The target was a STAS domain-containing protein from Pseudomonadota.

Target sequence: MLNLPSTLTQDVAHDCLATLRSGLQAEPQTIVVDGASLQRFDSSALAVLLELRRECARIGKQFAVRSLPQRLRDLATLYGIDGLLTAA

Starting binder sequence: MSIEEALEILDKYYPESPAGKGLRKLRKKYPREKAIELAEEAFEEAEEQLEIAEEQRKKGKYVYSRDFMRAMRQAVKVLKALIEKLKEEQ

All structures and binding effects described here, however plausible, were computed rather than measured.

The first round made the substitution Glu45→Ile in the binder's third helix. The glutamate had lain against target Asp42 and Ser43, hydrogen-bonding to the Ser43 backbone and forming a salt bridge with Arg71. Predicted affinity fell sharply. The variant could not be placed reliably on the target, plausibly because a hydrocarbon side chain could supply neither polar interaction. The starting design remained the reference, the best so far and the basis for further substitutions.

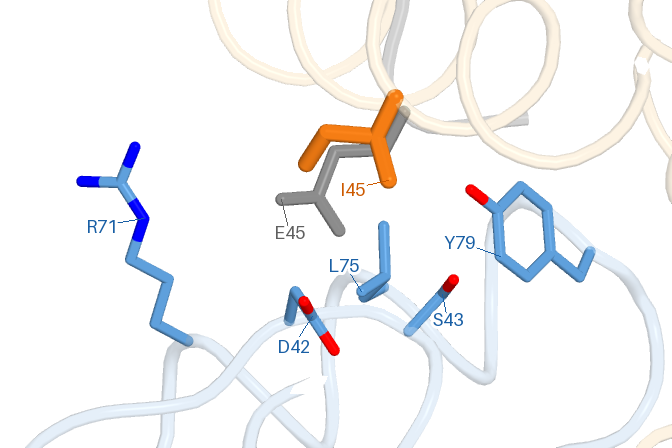
Glu45→Ile beside target Asp42, Ser43 and Arg71, with the old side chain in gray, the new in orange and target residues in blue. Each close-up shows one of several predicted models, with close polar atoms joined by dashes; a bond that most other predictions lack is treated as absent in the text.

Round two combined Lys29→Leu, Gln56→Asp and Ser65→Lys. Lys29 had bonded to target Gln70 and Asp74, whereas Gln56 only grazed target Gln10, and Ser65 target Leu50 and Glu51. The variant ranked worse. Its position on the target was uncertain, and the loss of the lysine's polar bonds was only one possible cause.

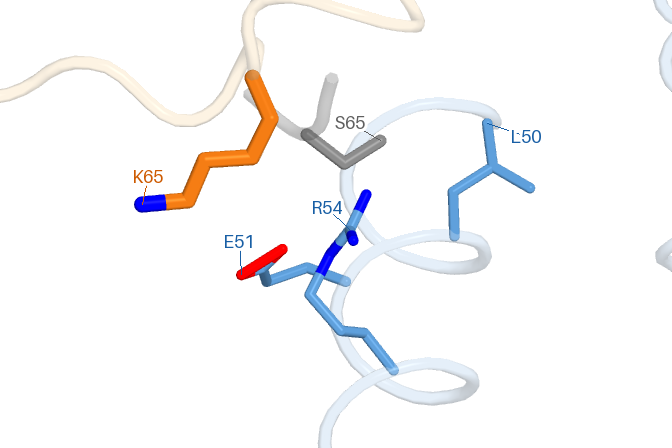
Ser65→Lys near target Leu50, Glu51 and Arg54.

Pro18→Thr altered a second-helix residue that skimmed target residues Thr77 to Gly80. The ranking hardly moved. Threonine rested on target Gly80, apparently to little benefit, and was not retained.

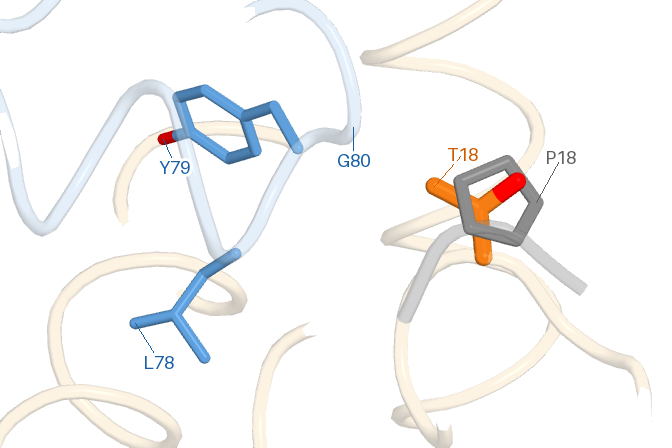
Pro18→Thr beside target Leu78, Tyr79 and Gly80.

The fourth round introduced Glu16→Asn, Glu41→Phe and Glu45→Asp. Glu16 had no lasting target contact, Glu41 scarcely reached target Arg71, and Glu45 engaged target Asp42, Ser43 and Arg71. The modelled interaction became much stronger, and this design became the reference.

Binder Phe41 lay against target Arg71 and Leu75. Asp45 kept the bond to the target's Ser43 backbone and added hydrogen bonds to Ser43 and Tyr79, despite sitting near the like charge of Asp42. Binder Glu37 took over the salt bridge to target Arg71, while binder Gln49 lost its bonds to target Ser43 and Ser44. Aromatic packing and a shorter, well-bonded acid could both have helped, but neither was tested alone.

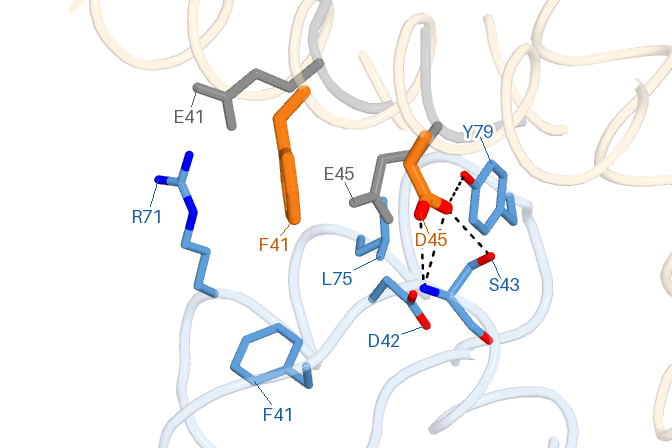
Glu45→Asp and Glu41→Phe among target Asp42, Ser43, Arg71, Leu75 and Tyr79.

Next came Pro18→Met, Leu26→Ile and Phe68→Val. Pro18 was peripheral, Leu26 touched target Asp74, Thr77 and Leu78, and Phe68, in the fourth helix, covered target Ser43, Leu46, Ala47, Leu50, Tyr79 and Ile81. The combination was inferior by the score. Met18 reached target Gly80 and Ile26 kept the leucine's partners, but Val68 retained only Leu50. Valine was probably too short for this largely hydrophobic patch, although its effect was not isolated.

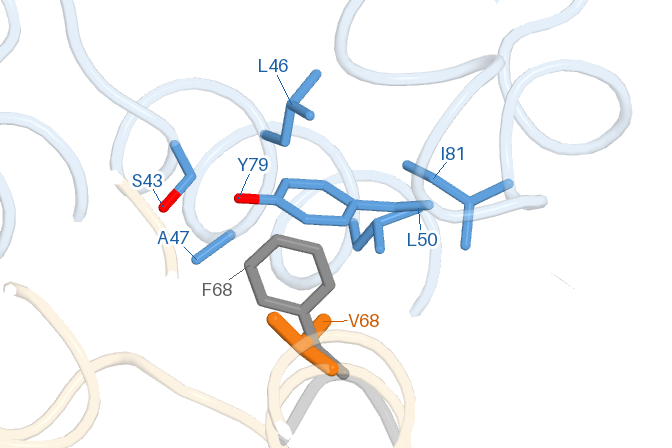
Phe68→Val with target Leu46, Ala47, Leu50 and Tyr79.

Val63→Ile enlarged a binder loop residue lying on target Ala13, His14 and Leu17. Predicted affinity was essentially unchanged, and valine stayed. Isoleucine met the same partners, suggesting that the extra carbon had little to add.

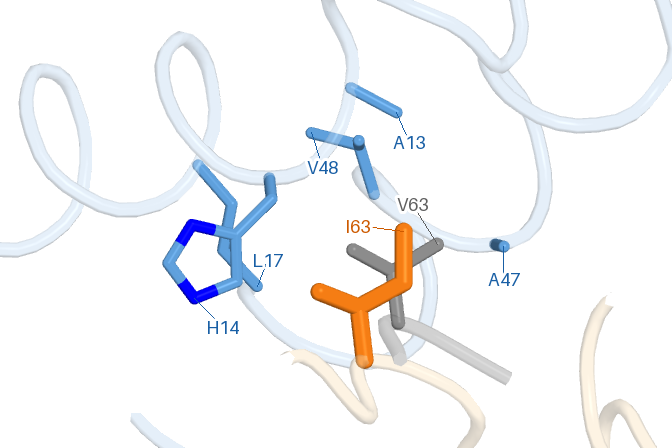
Val63→Ile against target Ala13, His14 and Leu17.

In round seven, Phe68→Met replaced the ring that spanned the patch around target Leu46, Leu50 and Tyr79. This variant was predicted to bind better and became the reference. Methionine touched only target Leu46, Ala47 and Tyr79, so the extent of contact did not explain the gain. A long, flexible side chain may have fitted more comfortably than either a rigid ring or a short valine.

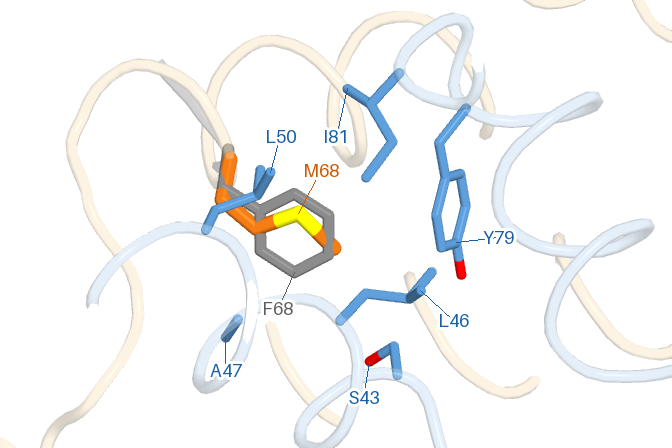
Phe68→Met with target Leu46, Ala47, Leu50 and Tyr79.

Leu26→Arg, Ala42→Met and Gln56→Leu were then made together. Leu26 had contacted target Asp74, Thr77 and Leu78; Ala42 sat against target Leu78 and Tyr79, bonding to the latter through its backbone; and Gln56 by now hydrogen-bonded to target Gln10. The result ranked far worse. Arg26 paired with Asp74 but left Leu78, Met42 and Leu56 made contact without the earlier hydrogen bonds, and binder Lys29 and Glu37 lost their salt bridges. Crowding at the small alanine's site and competition for Asp74 were both plausible causes.

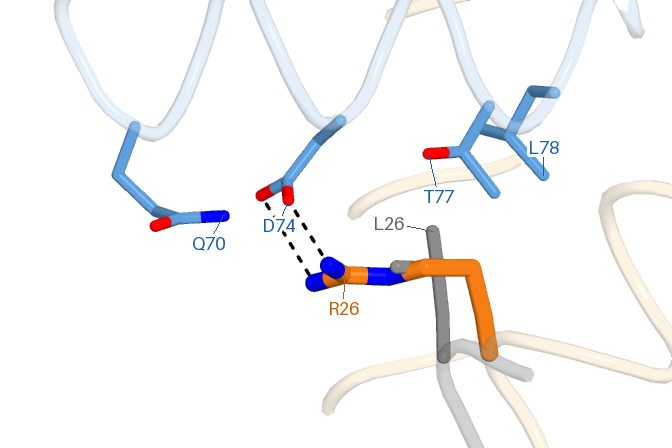
Leu26→Arg near target Asp74, Thr77 and Leu78.

Ser2→Thr changed a residue near the binder's amino terminus that had no persistent partner on the target. The modelled interaction stayed much the same. Threonine likewise made no stable contact and was not kept.

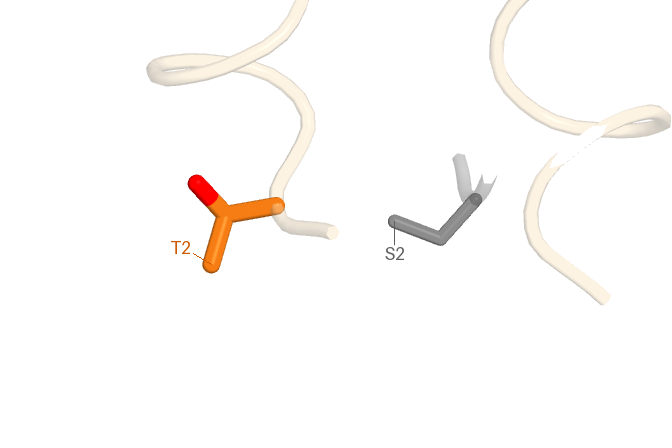
Ser2→Thr, with the old binder overlaid on the new pose and no target residue close enough to draw.

The tenth round tested Ala19→Ile, where alanine had only brushed target Leu78. Predicted affinity dropped steeply. Isoleucine made fuller contact with Leu78, but binder Ala46 lost its packing against target Tyr79. The branched side chain may have wedged neighbouring surfaces apart.

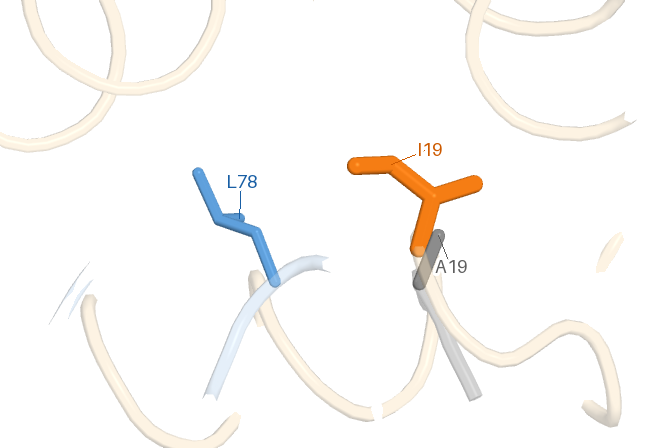
Ala19→Ile beside target Leu78.

Round eleven brought Gly22→Asp, Arg24→Glu and Tyr64→Met. Gly22 lay just within reach of target Thr77 and Leu78, and Arg24 had no regular partner. Tyr64 rested on target Ser43, Ser44 and Ala47, hydrogen-bonding to Ser43 and the Ser44 backbone. By the score, the variant was far inferior. Met64 kept only Ala47, Glu24 remained out of contact, and Asp22 met Thr77 while binder Lys25 lost it. Removing the tyrosine's bonds probably hurt, though the added acids may have contributed.

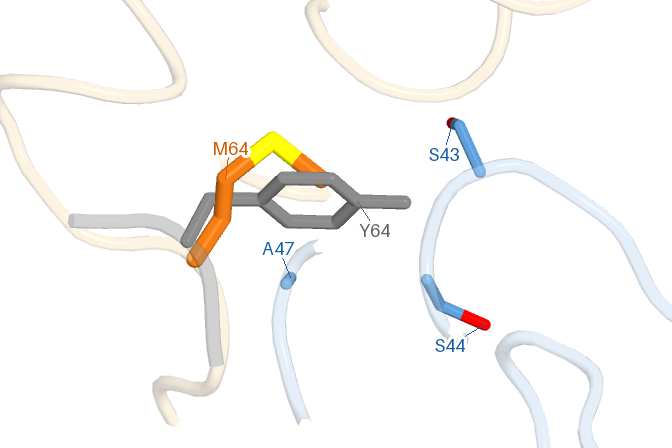
Tyr64→Met with target Ser43, Ser44 and Ala47.

Leu23→Phe exchanged a second-helix side chain that leaned on target Leu78. The design ranked about level with the reference, which was retained. Phenylalanine also met Leu78, suggesting that either hydrophobic residue could serve.

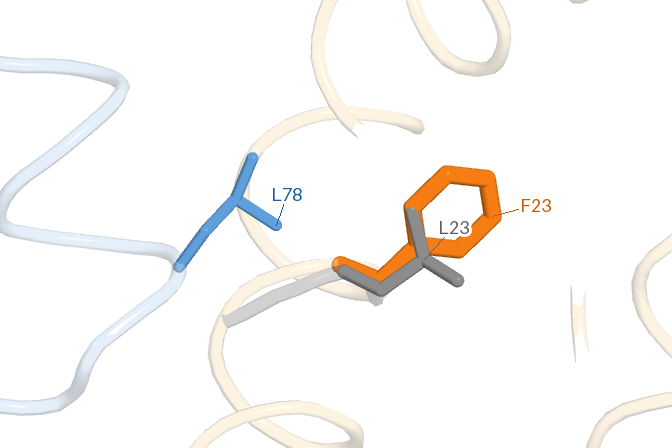
Leu23→Phe against target Leu78.

The next round joined Leu23→Tyr, Tyr30→Arg and Ile52→Tyr. The original residues touched target Leu78, Asp74 and Gln10, respectively, with Tyr30 also hydrogen-bonding to its partner. The modelled interaction weakened greatly. Both new tyrosines kept the existing partners, and Arg30 formed a salt bridge to Asp74, but binder Leu26, Phe41 and Gln56 each lost a contact. Charge pairing may have been a poor replacement for the Tyr30 ring, although added bulk at the other sites could also have mattered.

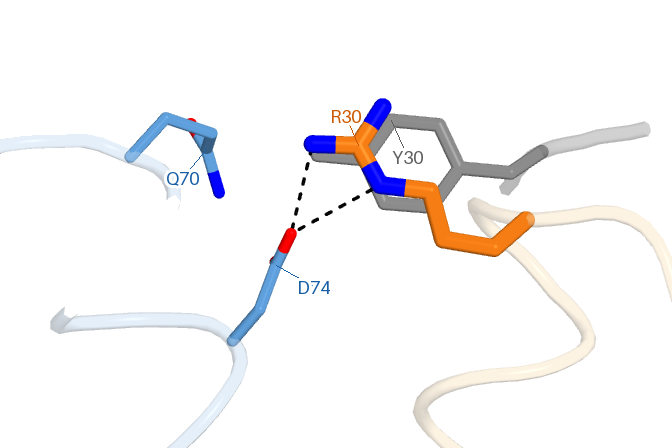
Tyr30→Arg near target Gln70 and Asp74.

Tyr30→Pro, made alone, replaced the loop tyrosine that covered and hydrogen-bonded to target Asp74. The variant was predicted to bind far worse. Proline had no lasting target contact, and binder Leu26, Lys29 and Leu38 lost interactions with target Thr77, Asp74 and Arg71, respectively. Tyrosine seemed to support this whole region, though proline might also have distorted the loop.

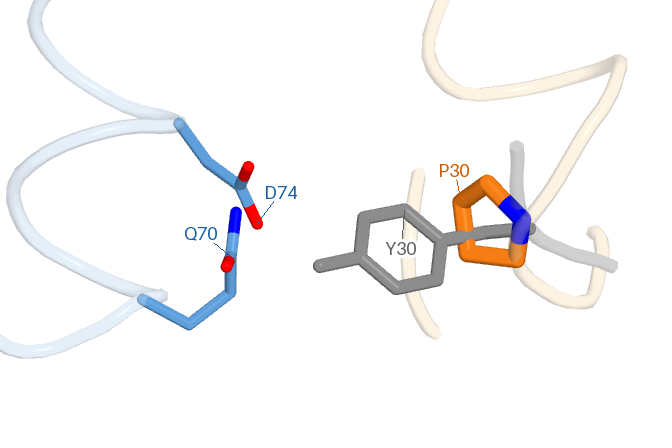
Tyr30→Pro near target Gln70 and Asp74.

In round fifteen, Tyr62→Ala shortened a loop residue with no consistent target contact. The design proved superior by the score and became the reference. Alanine did not engage the target either. Elsewhere, binder Val63 gained target Val48 and the binder's Ala46 backbone bonded to target Tyr79, while binder Gly60 lost its bond to target His14 and Met68 its contact with Tyr79. These mixed changes gave no clear explanation, although the loop may have settled differently.

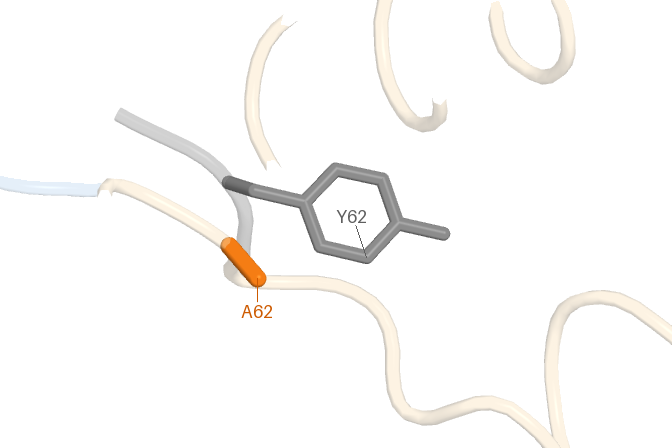
Tyr62→Ala, with no target residue close enough to draw.

Lys29→Met removed a charge that had paired with target Asp74. Predicted affinity held roughly steady, and lysine was kept. Methionine only grazed target Gln70 and Asp74, which suggested that the salt bridge contributed little.

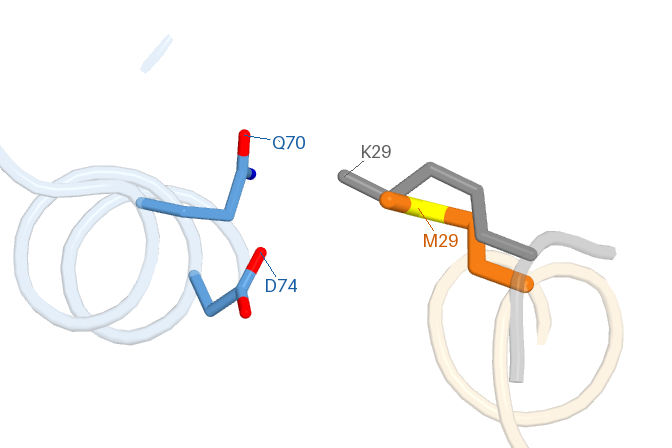
Lys29→Met beside target Gln70 and Asp74.

Tyr30→Pro was then repeated on the reference carrying Ala62, in which the tyrosine still lay against and bonded to target Asp74. Again the variant ranked far worse. Proline found no stable partner and the same neighbouring interactions disappeared, reinforcing the inference that Tyr30 helped organise this region.

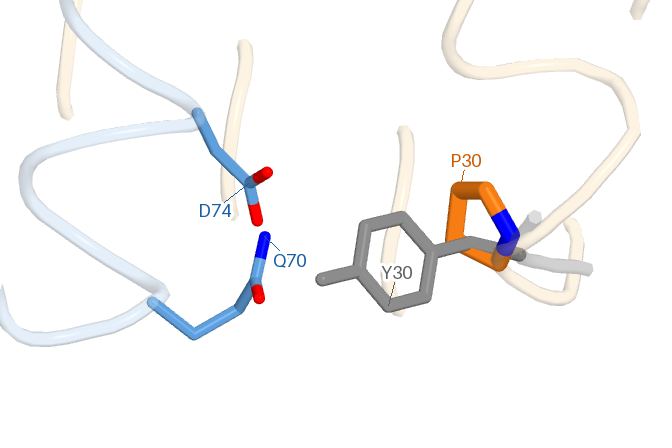
Tyr30→Pro with target Gln70 and Asp74.

The best design overall came from round fifteen and carried Glu16→Asn, Glu41→Phe, Glu45→Asp, Tyr62→Ala and Phe68→Met. It ranked far better than the starting design, and its interface was predicted with confidence.

Final binder sequence: MSIEEALEILDKYYPNSPAGKGLRKLRKKYPREKAIELAEFAFEDAEEQLEIAEEQRKKGKAVYSRDMMRAMRQAVKVLKALIEKLKEEQ

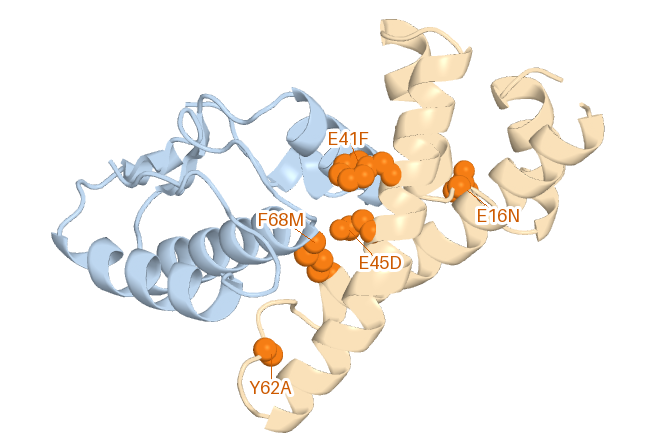
The final complex, with the target in pale blue, the binder in pale orange and side chains that differ from the start as orange spheres.

Taken together, the predictions favored a binder that covered target Leu78 and Tyr79 with closely fitting nonpolar residues: Leu23, Leu26 and Met72, with alanines at 42, 46 and 75. They favored flexible methionine at binder position 68, against target Leu46 and Ala47, and the jointly introduced Phe41 and Asp45, an aromatic ring on target Arg71 and Leu75 beside a short acid bonding to target Ser43 and Tyr79. Binder Tyr30 and Tyr64 combined packing with hydrogen bonds at target Asp74 and at Ser43 and Ser44, respectively, whereas alanine was preferred to tyrosine at binder position 62.

Binder positions 18, 23, 29 and 63 tolerated the single substitutions tested. The predictions argued against isoleucine at 45, added bulk at 19 and proline at 30. Less certainly, because these changes came in combinations, they also disfavored valine at 68, a large residue at 42, arginine at 26 or 30, and the loss of Tyr64.